The target is an acyl-CoA thioesterase from Burkholderiales.

Target sequence: MTNTPTADAAEAQELVLRVIPMPADTHLGDQVAGSWMLSKLDSAGSVLPMRITRARVVLVGIEKLAFTQPVKTGDLVSFYAKLLRVGSTSVSVRVRALTERRGSNGSATQVTEAVMTYVAIDEQGAPVPVARAP

Starting minibinder sequence: DDYFLNIELSIRRKNGLIFAIVKHRRKGKIKTERFTVRVSSNSPDGKFSGRSASDDILEVAVKALKAVQQ

The two are predicted to dock like this:
């Protein structure tokens, strides 16, 4: 039971997205495009904000986004989110992406981390207060 | 050092502007570059244009990262 991400035991975080990049996700060779990674970070980062606000959310900020290793087709890429802050209409989460290289023994390496901030909106796009817990 | 490894990006939206700050290391020195991009503004009543608001942030992020790789 030791194949969980290293941050799980020390910090509460949740697996929110798991994907394997395909050849169509690359532009050259077997490395995924940065735009693919950013899109997946947005998808992953929106999960907790949508759950907490029970509303549609839009991305309004990214803090300290860093990439530490490339991601390749065939890698198993797992995204983990931790709730950081809940504001009046906003939610901030820390998103980490870890890879397990195809053919590895399941060891995971962190390749990306960022703090992402979302604002809850209504159907007209207006910011709405974050729903309060009962 | 290659593919994004020496790069850190921060980006925020305020009204009709997106501000991006990219820090990168080159030959042992940290260089900071700043980008300001005007995007379609929020309406006067503060509304977001749905998914295109998120896409604006992501598009600026991609452009900023590409700009420092050259």
């Amino acid at each position: 039971m030791t194949n969980t991400p290293t941050a799980d035991a020390a910090e509460a975080q949740e697996l929110v997205l798991r994907v394997i990049p395909m050849p169509a996700d690359t532009h050259l060779g077997d490395q995924v495009a940065g735009s693919w990674m950013l899109s997946k970070l947005d998808s992953a980062g929106s999960v907790l904000p949508m759950r907490i606000t029970r509303a549609r959310v839009v991305l309004v900020g990214i803090e300290k986004l860093a990439f530490t290793q490339p991601v390749k087709t065939g890698d198993l890429v797992s995204f983990y989110a931790k709730l950081l802050r809940v504001g009046s209409t906003s939610v901030s989460v820390r998103v980490r992406a870890l890879t397990e290289r195809r053919g590895s023994n399941g060891s995971a390496t962190q390749v990306t981390e960022a703090v992402m901030t979302y604002v809850a909106i209504d159907e007209q796009g207006a910011p709405v207060p974050v729903a309060r817990a009962p | 050092d290659d593919y994004f490894l020496n790069i850190e990006l921060s980006i925020r939206r305020k009204n009709g502007l997106i501000f991006a700050i990219v820090k990168h290391r080159r030959k042992g020195k940290i260089k900071t570059e700043r980008f300001t991009v005007r995007v379609s503004s929020n309406s006067p009543d503060g509304k977001f244009s749905g998914r295109s608001a998120s896409d604006d942030i992501l598009e600026v992020a991609v452009k900023a990262l590409k700009a420092v790789q050259q």

Every structure and effect on binding here is a computed guess, presumably a reasonable one, and not a measurement.

## Round 1: Neighbors in strand 1

The predicted effect of Glu8→Lys + Leu9→His on binding is strongly negative. In the binder's first strand, Glu8 rests against target Lys64, while Leu9 forms backbone hydrogen bonds with target Lys64 and Leu65. Neither replacement keeps a steady contact, and binder Ser10 and Arg13 lose their hydrogen bonds too, suggesting that the strand peels away. The starting design remains the parent, the best design so far, on which each round builds.

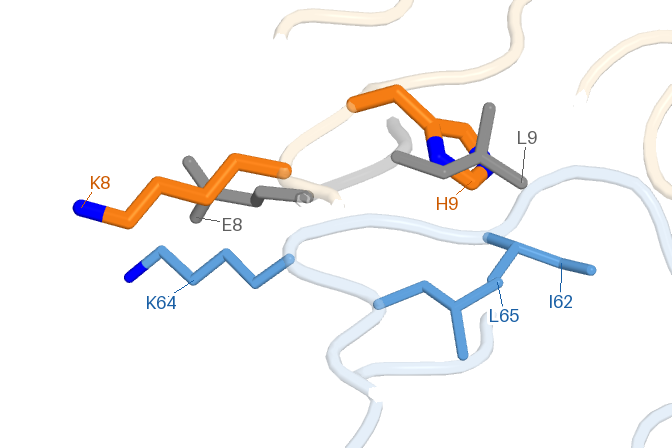
Glu8→Lys + Leu9→His, with old side chains gray, new ones orange, and target Ile62, Lys64 and Leu65 blue. These views use one predicted model apiece and draw its polar contacts as dashes; the text goes by what most predictions agree on, which may be fewer bonds.

## Round 2: The loop before the helix

Introduced into the parent, Lys47→Val + Phe48→Pro produces no net change in modelled binding. Lys47 lies along target residues 124–126, and Phe48 sits on target Val58, Val60, Ile121 and Pro127 while bonding to target Gly125. All of this is lost, so the contacts do not explain the tie. The parent stays.

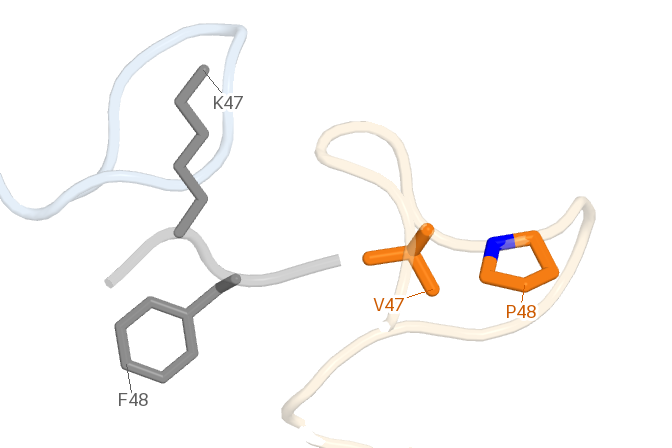
Lys47→Val + Phe48→Pro, with the old binder laid onto the new pose.

## Round 3: Positions 1 and 9

After Asp1→Ser + Leu9→Ala, the binder is predicted to hold the target more tightly than the parent does. Position 1 has no steady contact either way. Ala9 gives up leucine's packing against target Leu65 but keeps both backbone bonds, so the pairing apparently needs no large side chain here. The source of the gain is unclear. Both changes carry forward.

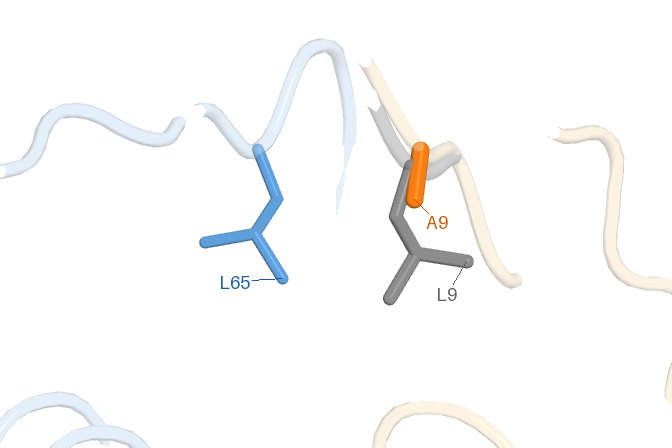
Leu9→Ala beside target Leu65.

## Round 4: Positions 2, 10 and 11

Per the model, Asp2→Glu + Ser10→Asn + Ile11→Val probably does not alter affinity. Position 2 stays off the interface. Asn10 keeps serine's bond to the backbone of target Lys64 and adds contact with target Glu63, while Val11 preserves the pairing with target Ile62. These conservative changes are not kept.

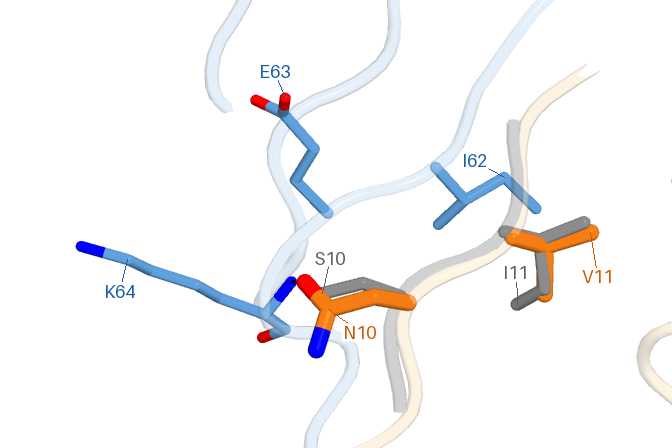
Ser10→Asn + Ile11→Val with target Ile62, Glu63 and Lys64.

## Round 5: Two serines

Ala9→Ser + Ala61→Ser marks a steep decline from the parent in predicted affinity. In the helix, Ser61 still meets target Leu38. Ser9, however, bonds to the backbone of target Ile62 instead of target Lys64 and Leu65, and binder residues 10, 11 and 13 lose their hydrogen bonds. The new hydroxyl may compete with the strand pairing.

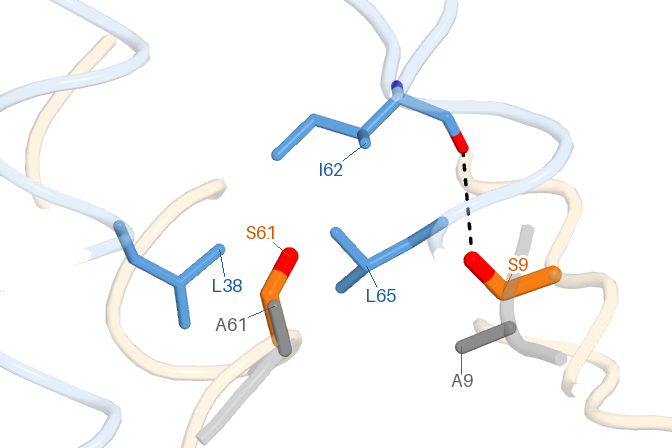
Ala9→Ser + Ala61→Ser with target Leu38, Ile62 and Leu65.

## Round 6: Positions 12, 13 and 54

The computed effect of Arg12→Tyr + Arg13→Met + Ser54→Ala on binding is strongly negative. Position 12 only grazes the target either way, and Met13 keeps the backbone bond to target Val60. Ala54, in the helix, lacks the hydroxyl that bonds to the backbone of target Leu59. That is a plausible cause, though removing two positive charges could also matter.

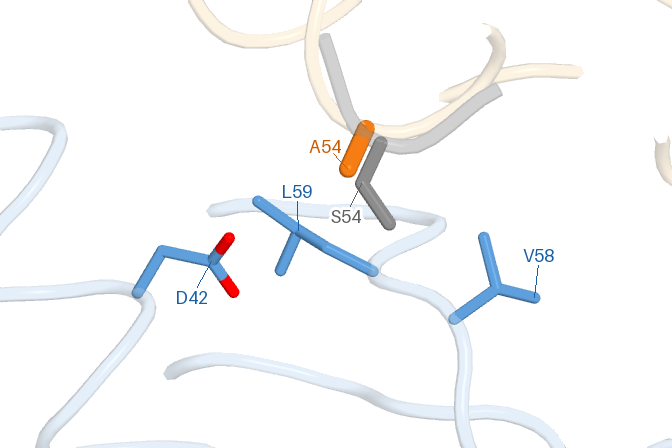
Ser54→Ala near target Asp42, Val58 and Leu59.

## Round 7: Three larger side chains

Introduced into the parent, Ser10→Trp + Phe48→Trp + Ser54→Ile produces a large loss in predicted binding. The variant cannot be placed reliably on the target, so its contacts are unknown. Both serines bond to target backbone in the parent, and bulky replacements may not fit so close.

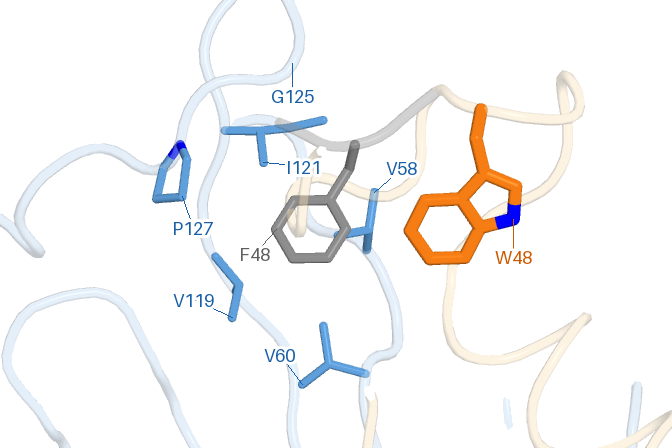
Phe48→Trp laid onto the parent's pose, with target Val58, Val60, Val119, Ile121, Gly125 and Pro127.

## Round 8: Positions 8 and 53

After Glu8→Asp + Ala53→Leu, the binder is expected to hold on far more loosely than the parent. The shorter Asp8 only brushes target Lys64, and binder Ala9 and Ser10 each lose a hydrogen bond. Leu53 reaches from the helix to target Val58, but binder Lys47 leaves target Gly125. The added packing seems unable to offset these losses.

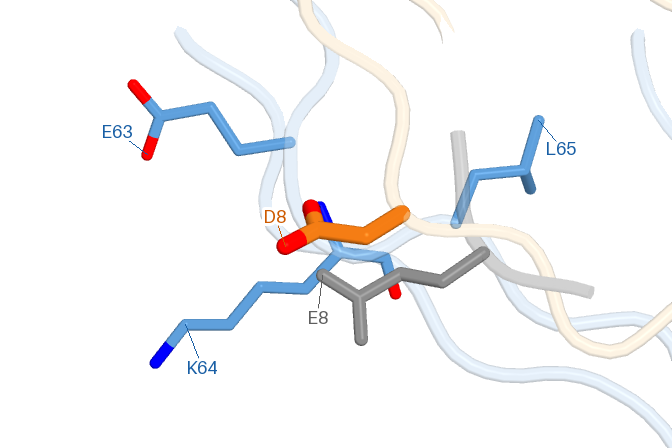
Glu8→Asp with target Glu63, Lys64 and Leu65.

## Round 9: Positions 3, 10 and 11

Per the model, Tyr3→Asn + Ser10→Asp + Ile11→Val probably leaves affinity unchanged. Asp10 and Val11 preserve the strand's hydrogen bonds. In the N-terminal loop, where Tyr3 has no steady contact in this comparison, Asn3 bonds to target Gln31. Binder Asp2 and Leu5 also gain contacts, without evident benefit, and the parent stays.

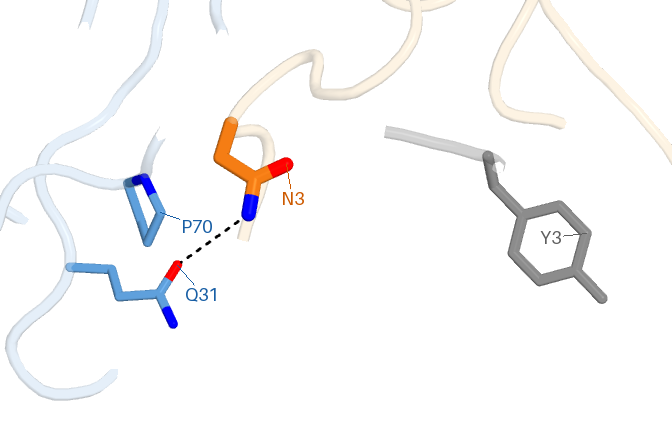
Tyr3→Asn with target Gln31 and Pro70, the old binder laid onto the new pose.

## Round 10: Positions 9 and 54

Ala9→Gly + Ser54→Asp brings a sharp decline from the parent in computed affinity. No trustworthy bound arrangement emerges, so any explanation is tentative. Glycine may loosen the strand that pairs with target Lys64 and Leu65, while Asp54 would replace the serine bonded to target Leu59 with a negative charge near target Asp42.

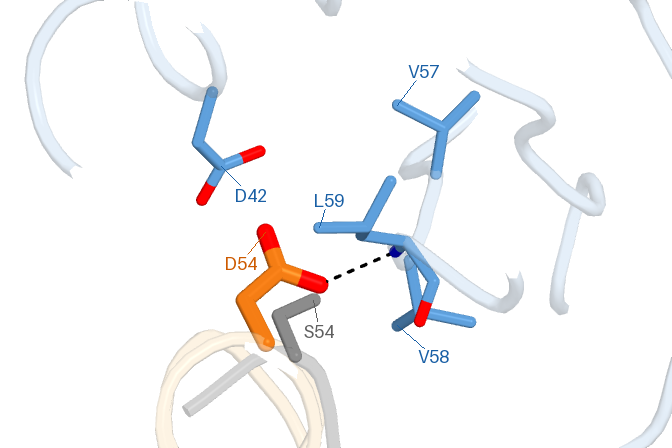
Ser54→Asp with target Asp42, Val57, Val58 and Leu59.

## Round 11: Positions 11, 48 and 50

The predicted effect of Ile11→Val + Phe48→Tyr + Gly50→Pro on binding is positive. Tyr48 keeps phenylalanine's contacts and adds target Val119. Where Gly50 hardly reaches the surface, Pro50 nestles against target Arg56, Ile121 and Gly125, and its ring may stiffen the loop. Val11 still pairs with target Ile62 and appears in two earlier ties, so the loop changes are the likelier contributors. All three enter the parent.

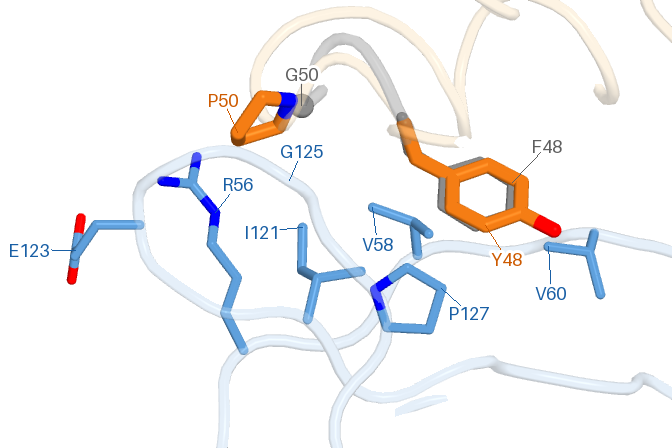
Phe48→Tyr + Gly50→Pro among target Arg56, Val58, Val60, Ile121, Gly125 and Pro127.

## Round 12: Positions 11 and 53

Introduced into this parent, Val11→Ser + Ala53→Arg produces a large loss in modelled binding. Ser11 pairs with target Val60 instead of Ile62, and Arg53 only skims target Val58, where alanine packs. The binder shifts, and its Tyr3, Phe4 and Glu8 lose contacts. Serine favors strands less than valine or isoleucine does, which may let the pairing slip.

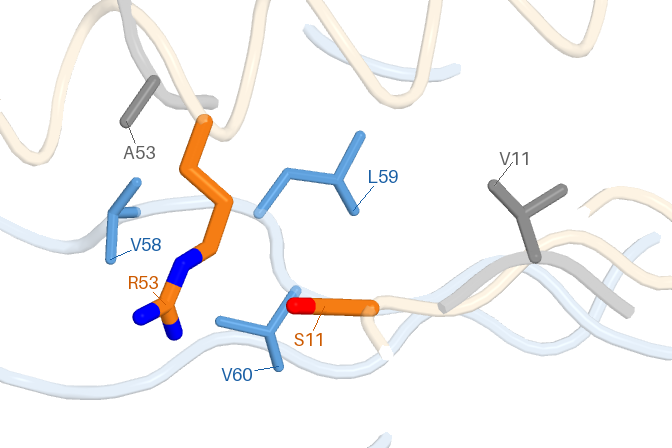
Val11→Ser + Ala53→Arg with target Val58, Leu59 and Val60, the old binder laid onto the new pose.

## Round 13: Positions 4 and 61

After Phe4→Asn + Ala61→Pro, the predicted hold is much looser than the parent's. Asn4 loses the aromatic ring's packing against target Gly34 and Phe67. Pro61 keeps target Leu38 and adds target Leu65, but proline lacks a backbone amide hydrogen and may distort the helix. Binder Tyr3, Glu8 and Ser10 also lose contacts.

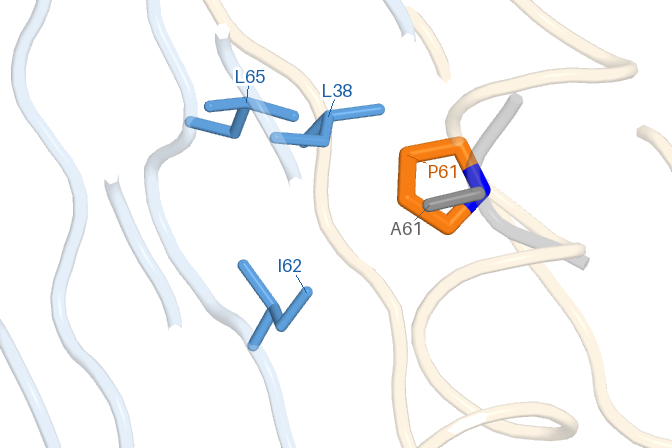
Ala61→Pro with target Leu38, Ile62 and Leu65.

## Round 14: Positions 8 and 53 revisited

Per the model, Glu8→Val + Ala53→Met probably lowers affinity greatly. Both positions keep their partners, target Lys64 and Val58 respectively, but valine cannot complement lysine's charge. The longer Met53 may also crowd the binder's loop, where Lys47 leaves target Gly125 and Ala126, and Tyr48 leaves target Val58.

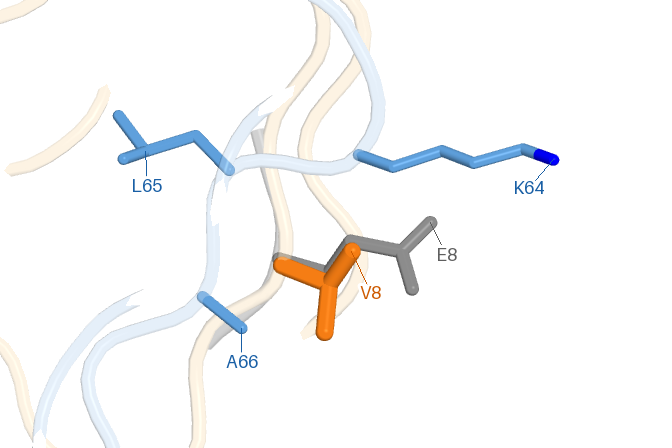
Glu8→Val with target Lys64, Leu65 and Ala66.

## Round 15: Positions 4, 48 and 62

Phe4→Leu + Tyr48→Phe + Val62→Tyr registers a decline from the parent in predicted affinity. Leu4 keeps target Phe67 but loses target Gly34, which Tyr62 now reaches from the helix. Phe48 touches only target Ile121 and Gly125 and loses its backbone bond. Since phenylalanine sits well here in earlier parents, the missing hydroxyl may not be the whole explanation.

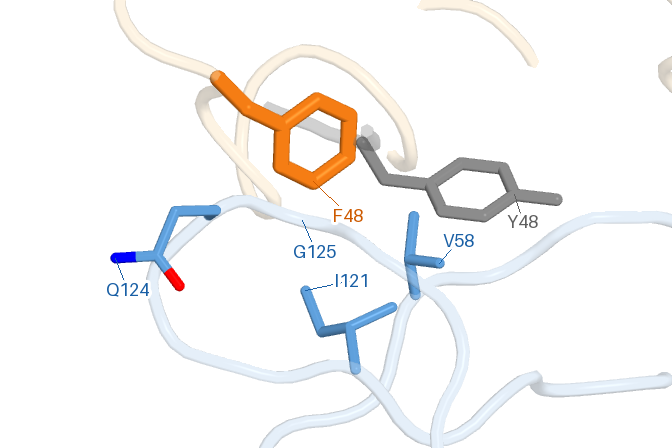
Tyr48→Phe with target Val58, Ile121, Gln124 and Gly125, the old binder laid onto the new pose.

## Round 16: Two positive charges

The computed effect of Arg13→Asn + Lys47→Met on binding is strongly negative. Asn13 drops the backbone bond to target Val60, and Met47 keeps target Ala126 but not Gly125. Binder Tyr3 and Tyr48 also lose contacts, so releasing the strand's end may unsettle the wider interface.

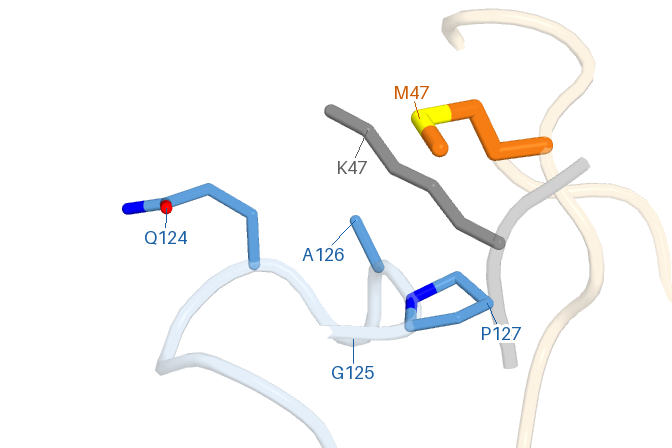
Lys47→Met beside target Gln124, Gly125, Ala126 and Pro127.

## Round 17: Positions 6 and 19

Introduced into the parent, Asn6→Gly + Phe19→His produces a gain in predicted binding. Position 6 only grazes target Phe67 before and after, and position 19, in the second strand, has no steady target contact. These contacts do not explain the gain, although glycine might help the N-terminal loop settle. Both changes carry forward.

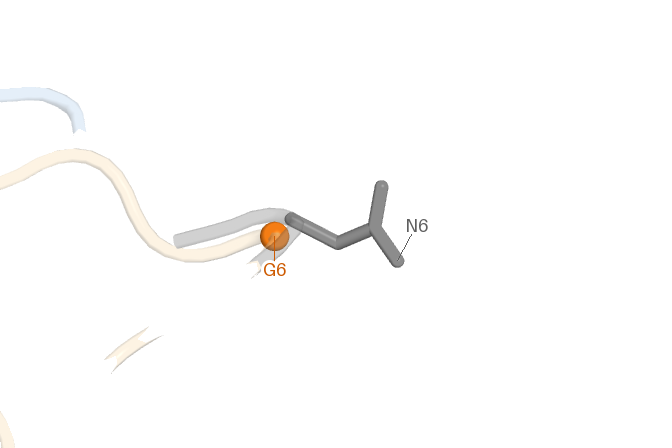
Asn6→Gly in the binder.

## Round 18: Two asparagines

After Tyr3→Asn + Ser10→Asn, the binder is predicted to hold on about as tightly as the parent. Tyr3 now lies against target Val32, Gly34, Phe67, Gln69 and Pro70, and Asn3 trades that for a hydrogen bond to target Gln31. Asn10 keeps its bond and adds target Glu63. Gains elsewhere, including a backbone bond from binder Gly6 to target Phe67, may compensate. The parent stays.

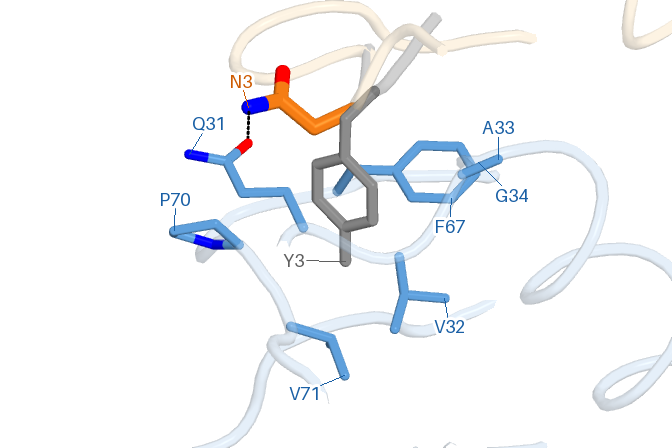
Tyr3→Asn among target Gln31, Val32, Gly34, Phe67 and Pro70.

## What this target wants

The best design is the parent from round 17, predicted to bind far better than the start. It carries Asp1→Ser + Asn6→Gly + Leu9→Ala + Ile11→Val + Phe19→His + Phe48→Tyr + Gly50→Pro.

Final sequence: SDYFLGIEASVRRKNGLIHAIVKHRRKGKIKTERFTVRVSSNSPDGKYSPRSASDDILEVAVKALKAVQQ

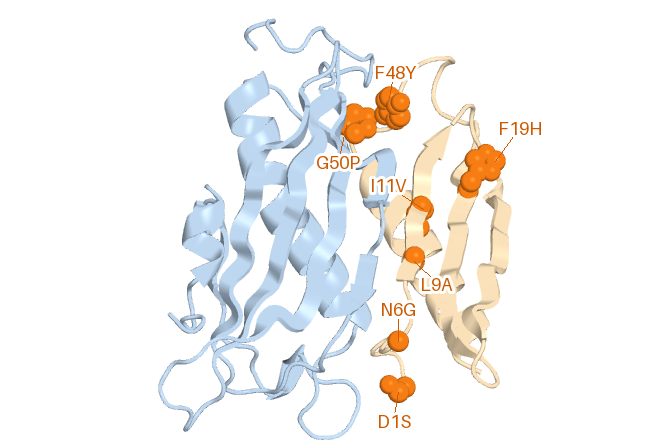
The final complex, with the target pale blue, the binder pale orange, and side chains that differ from the start as orange spheres.

The predictions favor a binder strand, residues 8–13, paired with target residues 60–65. Although the pairing uses backbone, side chains appear to keep it aligned: glutamate at 8 beside target Lys64, alanine at 9, a small polar residue at 10, valine or isoleucine at 11, and arginine at 13.

In the binder's helix, they favor a small Ala53 and a Ser54 that bonds to target Leu59. Nonpolar Ile57, Leu58, Ala61 and Val62 cover the surface around target Leu38 and Leu59, though binder positions 57 and 58 are untested. In the binder's loops, they favor Tyr48 with Pro50 on the hydrophobic patch around target Ile121, and Phe4 against target Phe67. Binder positions 3, 47 and 48 can nevertheless lose packing without a predicted cost in some combinations.

The predictions disfavor variants with histidine, serine or glycine at binder position 9, serine at 11, long side chains at 53, replacements for Glu8, Arg13 or Ser54, and serine or proline at 61. Because every round combines changes, each of these preferences is an inference.